Researcher: The target is a starch-binding module 26 domain-containing protein from Candidatus Competibacteraceae.

Target sequence: MFSMVDLTVYFKKPIDWANVLYIHFWDTRPHAPIIDWPGVLMTEQKNHWFAYRFMGVTSTRLLFHDGHGRQTSDLQRDHPGWYTLDGGWFDQNPDDAPSAVEAEA

Starting minibinder: NVSSFFSSPEAREALEEARSRASNAARQLRWLLGQLMIAIAESPSPELIRAFLRVKRIYREVLEIARELRAQ

Modelled complex:
Amino acid sequence: MFSMVDLTVYFKKPIDWANVLYIHFWDTRPHAPIIDWPGVLMTEQKNHWFAYRFMGVTSTRLLFHDGHGRQTSDLQRDHPGWYTLDGGWFDQNPDDAPSAVEAEA
Amino acid sequence: NVSSFFSSPEAREALEEARSRASNAARQLRWLLGQLMIAIAESPSPELIRAFLRVKRIYREVLEIARELRAQ
Repeated sequence: MFSMVDLTVYFKKPIDWANVLYIHFWDTRPHAPIIDWPGVLMTEQKNHWFAYRFMGVTSTRLLFHDGHGRQTSDLQRDHPGWYTLDGGWFDQNPDDAPSAVEAEA
Repeated sequence: NVSSFFSSPEAREALEEARSRASNAARQLRWLLGQLMIAIAESPSPELIRAFLRVKRIYREVLEIARELRAQ
């Protein structure tokens, strides 16, 4: 039996970006609605992570931007993920892993 | 879309180039929309707002074309 899982993506806002983030997306599946620029405001969470939850979406193309000229490349995702500019996609929050803290140092 | 898959190597390469160019155009339009938002926020004018709305419509069309080309 299939269960529909929501797709949630996270982006760690770089320190030099504005304080509000948008997600813009296209070519979503199974349905691809037209989303007007600038897309949708993301929800701020802890440690400069921002989140967006897609309802009933299994995959999408997307980008993150701050509405002030800072913007990621075109991305794609088909499962939950945490994105950073420097490290790309992670399948779990990289701030929760001990090696991420040590690598930072 | 069956008829397009038995074409020459030159035709296949042209289709791949068209896909790349359409995707590239969509990316450039997303950048342009971002810059127009900055310009409007700094100094709003009816002319800039109209240009922004026109670019939004063009972007939608280009994004649909890119999707159609990928479906070939």

Modeller: Every structure and binding outcome here is a computer prediction, not a measurement.

Researcher: What does Arg27Asn/Leu63Asp do to the binder?

Modeller: It becomes a poorer predicted binder. Arg27 only grazes target Asp74, while the binder's Leu63 rests against target Trp26. The mutant has no reliable docked position. A carboxylate may suit that aromatic neighbour badly, though either replacement could be responsible.

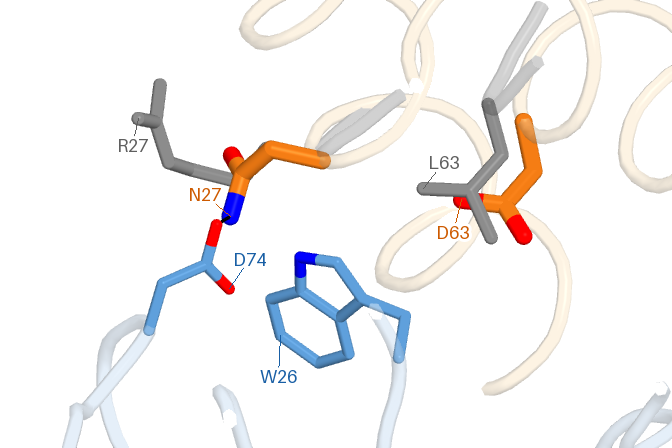
Arg27Asn/Leu63Asp beside target Trp26 and Asp74, with old side chains gray, new ones orange and target residues blue. In every panel, a dashed line is a polar contact in that particular model; the description keeps to bonds found in a majority of the models.

Researcher: And Leu63Tyr/Glu64Phe?

Modeller: The predicted effect is negative. Both sit on the binder's third helix, Leu63 against target Trp26 and Glu64 just within reach of target Ile34. The model cannot place this mutant with confidence, perhaps because adjacent rings are awkward to fit there.

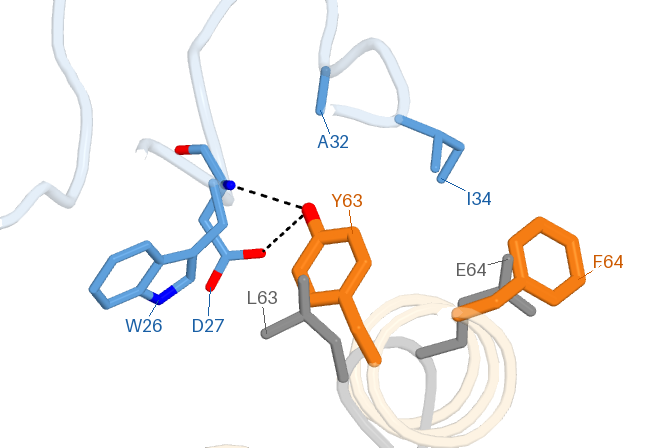
Leu63Tyr/Glu64Phe with target Trp26, Ala32 and Ile34.

Researcher: How does Arg30Glu/Lys56Tyr fare?

Modeller: It is far less likely to bind, by the model. Arg30, on the binder's second helix, lies against target Trp26 and Trp37 and forms a salt bridge with Asp74. Binder Lys56 hydrogen-bonds to the backbone of Trp37. No dependable complex emerges for the mutant. Glutamate could repel Asp74, and tyrosine may miss the backbone bond.

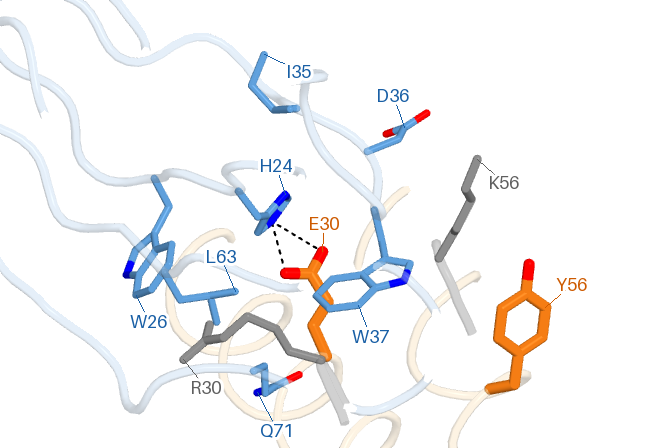
Arg30Glu/Lys56Tyr with target Trp26, Trp37 and Gln71.

Researcher: What about Arg67Asn?

Modeller: Predicted binding is essentially unchanged, so we keep the starting sequence as the working design. Arginine only brushes target Asp27, and asparagine is similarly marginal near Asp27, Ala32 and Ile34. This position appears to contribute little here.

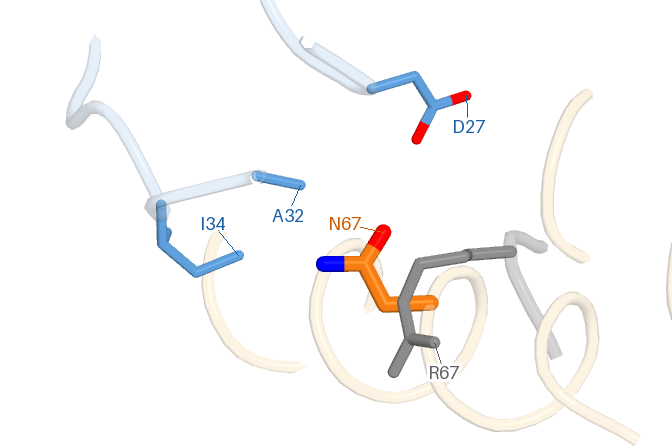
Arg67Asn with target Asp27, Ala32 and Ile34.

Researcher: What happens with Phe52Ile?

Modeller: This is a much better predicted binder and becomes the working design. Phe52, on the third helix, leans on target Trp37, whereas isoleucine makes no lasting target contact. Binder Arg30 gains contact with the target's Leu63 and a backbone hydrogen bond with Gln71, and binder Met37 reaches Gly67. Meanwhile, binder Met37 loses target Pro38, Ile38 loses His68, and Lys56 loses its bond to Trp37. Removing the ring may let the helices settle more favorably, though these trades don't fully explain the gain.

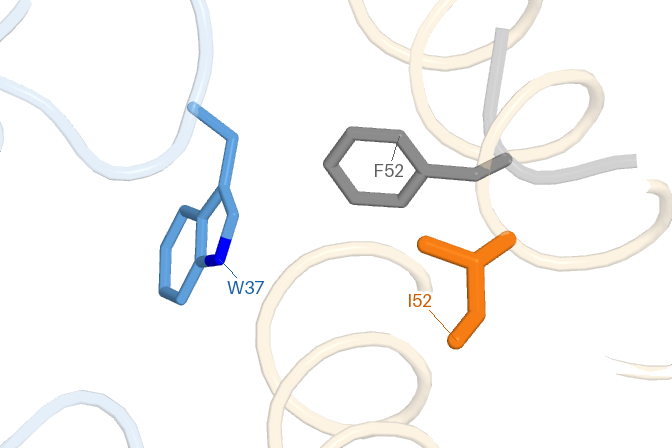
Phe52Ile with target Trp37.

Researcher: On that background, what does Lys56Arg/Tyr59Phe do?

Modeller: The predicted effect is strongly negative. Binder Lys56 now only skims target Trp37, but Tyr59 touches Trp37 and His24 and hydrogen-bonds to the histidine. The mutant's placement is uncertain. Phenylalanine lacks the hydroxyl for that bond, a plausible cause, although the bulkier arginine may also matter.

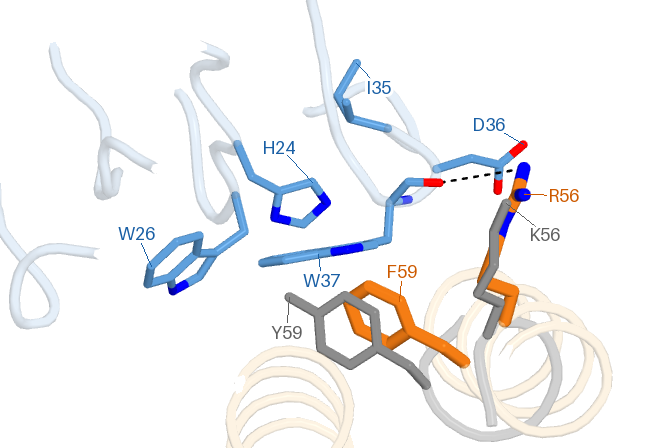
Lys56Arg/Tyr59Phe with target His24 and Trp37.

Researcher: And Arg60Leu/Leu63Phe?

Modeller: By the model, binding is much less likely, with no trustworthy arrangement of the chains. Binder Arg60 lies along target Ile34 and pairs with Asp36, while binder Leu63 meets Trp26 and Ile34. Leucine cannot keep the salt bridge, and a rigid ring at 63 may fit poorly. Their effects cannot be separated.

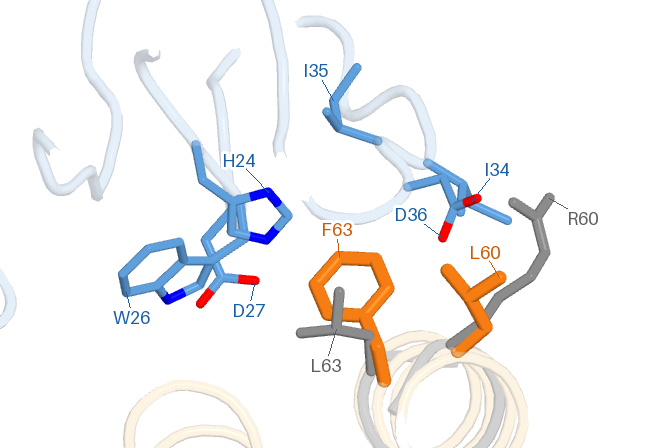
Arg60Leu/Leu63Phe with target Trp26, Ile34 and Asp36.

Researcher: How about Arg30Trp/Gly34Tyr?

Modeller: That makes a far poorer predicted binder, which the model cannot dock convincingly. Tryptophan gives up Arg30's charge pairing with target Asp74. Binder Gly34 sits just off target Gly69 and Gln71, where a tyrosine may find too little room.

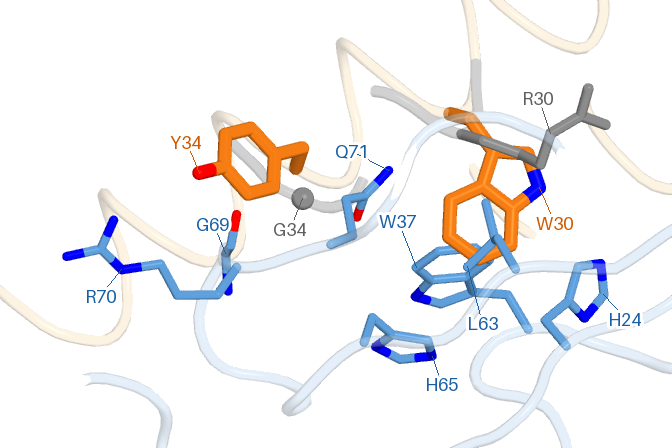
Arg30Trp/Gly34Tyr overlaid on the working design's pose, with target Trp37, Gly69 and Gln71.

Researcher: What comes of Arg27Lys/Leu63Met?

Modeller: The prediction hardly moves, and the working design stays. Lysine has a fainter contact with target Asp74 than Arg27 does. Methionine meets target Trp26 and Ile34 just as leucine does, suggesting that a flexible, nonpolar chain serves equally well.

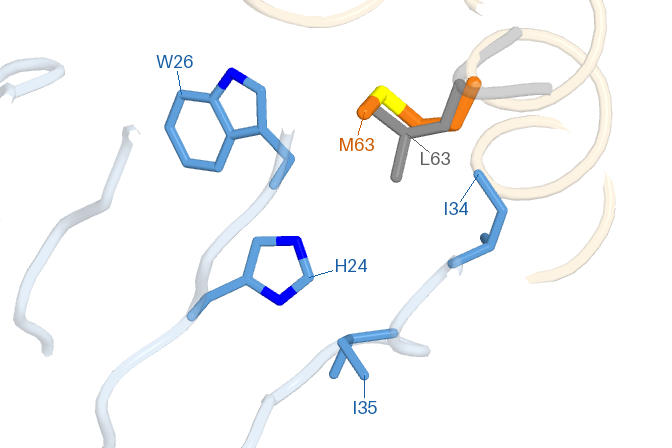
Leu63Met with target Trp26 and Ile34.

Researcher: And Arg30His/Met37Tyr?

Modeller: The predicted effect is heavily negative, and no clear binding mode appears. Histidine is shorter than Arg30 and mostly neutral, so it probably cannot maintain the salt bridge to target Asp74. Binder Met37 lies against target Gly67 and His68, a loop that may accommodate tyrosine less easily.

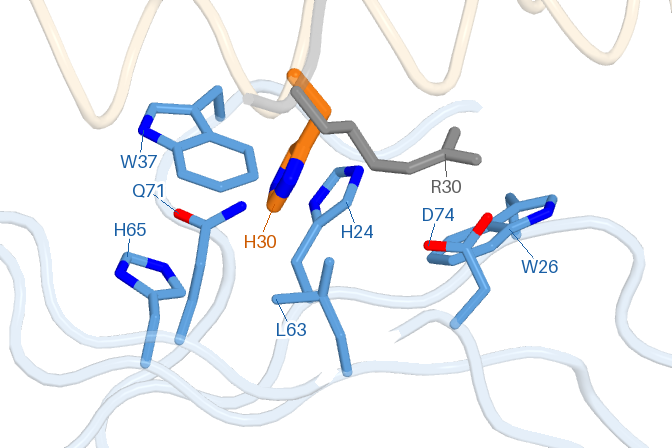
Arg30His overlaid on the working design's pose, with target Trp26, Trp37 and Asp74.

Researcher: What does Arg30Lys do alone?

Modeller: It is far less likely to bind, by the model, and has no convincing docked structure. This isolates position 30, and positive charge is evidently insufficient. Arginine's longer reach and flat guanidinium group probably let it lie against target Trp26, Trp37 and Leu63 while also pairing with Asp74.

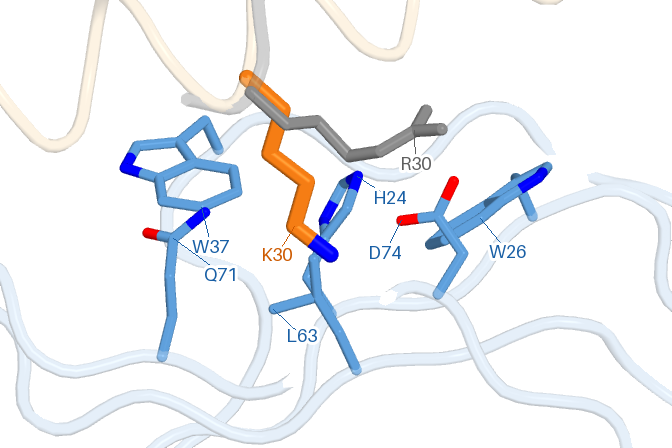
Arg30Lys overlaid on the working design's pose, with target Trp26, Trp37, Leu63 and Asp74.

Researcher: How does Ile38Gly/Leu63Arg fare?

Modeller: It is a far better predicted binder, and both replacements join the working design. Binder Ile38 rests on target Gly69, whereas glycine only grazes Gly69 and His68. Arg63 gives up leucine's contact with target Trp26, keeps Ile34 and hydrogen-bonds to the backbone of Ile35. Binder Met37 trades target His68 for Trp37 and Pro38, and binder Ala41 picks up His68. Glycine may let the second helix nestle closer while arginine adds a polar anchor, but neither can be credited alone.

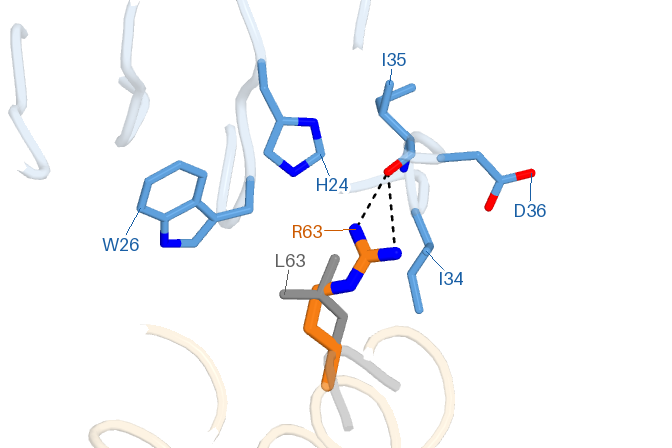
Leu63Arg with target Trp26, Ile34 and Ile35.

Researcher: What about Leu15Lys?

Modeller: The predicted effect is neutral, and it is not carried forward. Neither side chain at this second-helix position has sustained contact with the target, which probably explains the indifference.

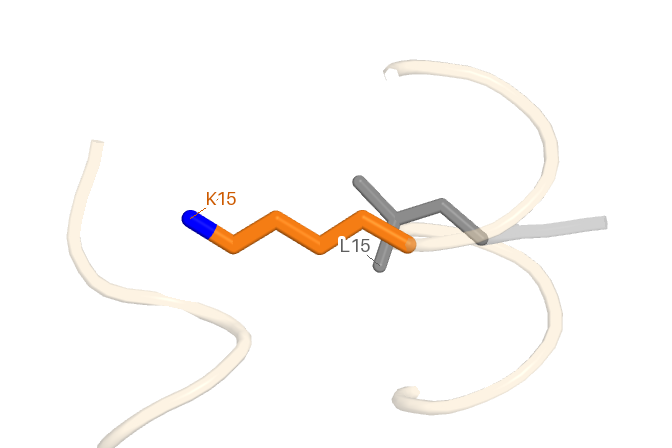
Leu15Lys, with no target residue near enough to draw.

Researcher: And Ser43Arg?

Modeller: Binding is about as likely as before, by the model, so serine stays. This binder loop position makes no persistent target contact with either residue. Binder Arg67 loses its contact with target Ile34, at no apparent cost.

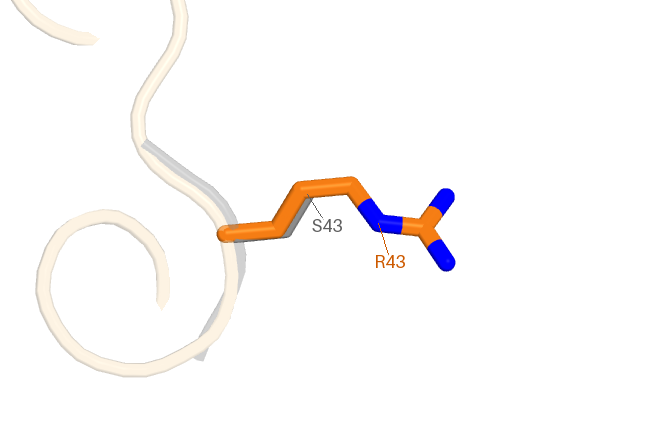
Ser43Arg, with no target residue close enough to show.

Researcher: What happens with Arg30Phe/Gly38His?

Modeller: The result is a much poorer predicted binder whose position on the target is unresolved. Phenylalanine could meet the target's tryptophans but cannot replace Arg30's salt bridge with Asp74. Histidine also restores bulk where binder Gly38 approaches target His68 and Gly69, which may add to the penalty.

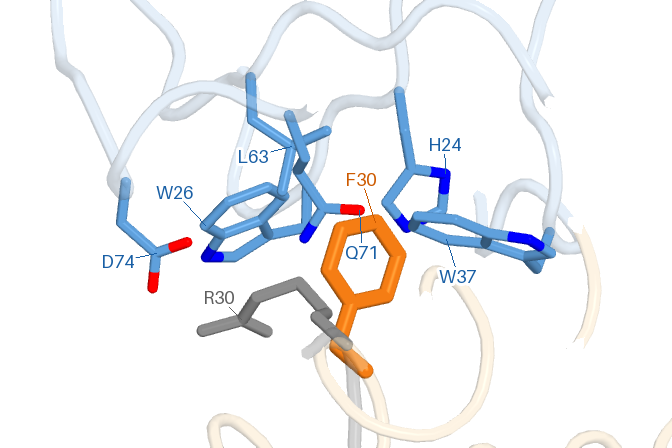
Arg30Phe overlaid on the working design's pose, with target Trp26, Trp37 and Asp74.

Researcher: And Arg30Met/Leu33Ala?

Modeller: The predicted effect is sharply negative. Methionine keeps Arg30's contacts with target Trp26, Trp37 and Leu63 and adds His24, but loses the Asp74 salt bridge and the backbone bond with Gln71. Binder Ala33 still touches Trp37, with less surface to offer than leucine. Binder Arg63 trades its Ile35 bond for contact with Trp26. Binder Arg27 now forms a salt bridge with Asp74 and binder Trp31 meets Gln71, without making up the deficit. Nonpolar contact at 30 seems insufficient, although Leu33Ala may share the blame.

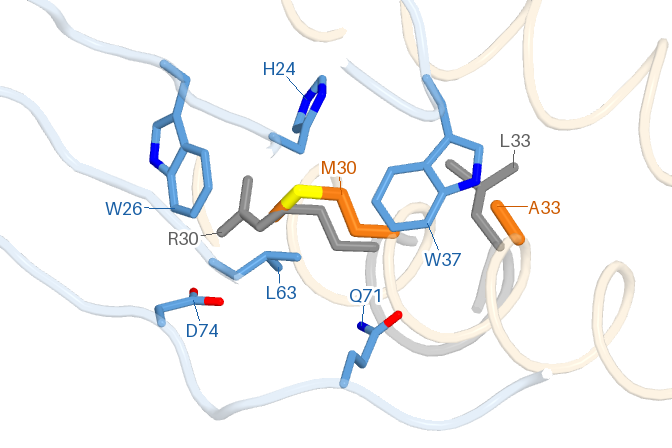
Arg30Met/Leu33Ala with target Trp26, Trp37, Gln71 and Asp74.

Researcher: Which design comes out best overall?

Modeller: The one carrying Ile38Gly/Phe52Ile/Leu63Arg. It is a far better predicted binder than the start, and its modelled interface is confident.

Final sequence: NVSSFFSSPEAREALEEARSRASNAARQLRWLLGQLMGAIAESPSPELIRAILRVKRIYREVREIARELRAQ

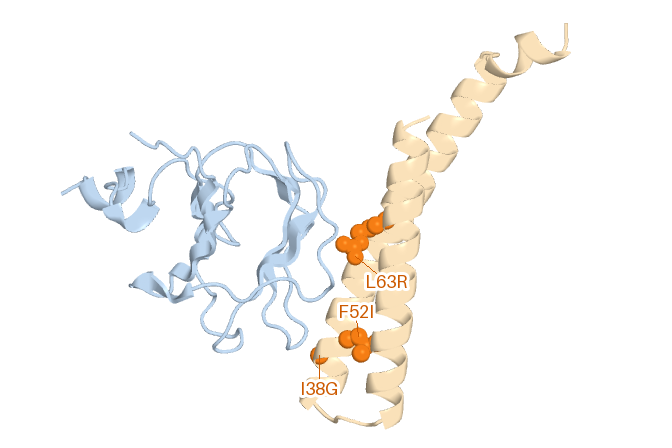
The final complex, with the target pale blue, the binder pale orange and side chains that differ from the start as orange spheres.

Researcher: What does this target want from a binder?

Modeller: The predictions favor arginine at binder position 30 above all, lying against target Trp26, Trp37 and Leu63 and pairing with Asp74. Every mutant that replaces it fares much worse, even with lysine. On the same helix, nonpolar Leu33 and Met37 cover target Trp37, and small residues at 34, 38 and 41 appear to suit the target's loop around His68 and Gly69.

On the third helix, the predictions favor side chains that combine close contact with polar bonds: Tyr59 to target His24, Arg60 to Asp36, Arg63 to the Ile35 backbone, and Lys56 to the Trp37 backbone, a bond present again in the final design. These preferences are less certain, since they come from paired replacements. At 52, isoleucine is favored over phenylalanine despite making no lasting target contact.

The model argues against losing Arg30 and, more tentatively, against aspartate at 63 or aromatic rings at 34, 37, 38, 56 and 63. The replacements at binder positions 15, 43 and 67 make little predicted difference.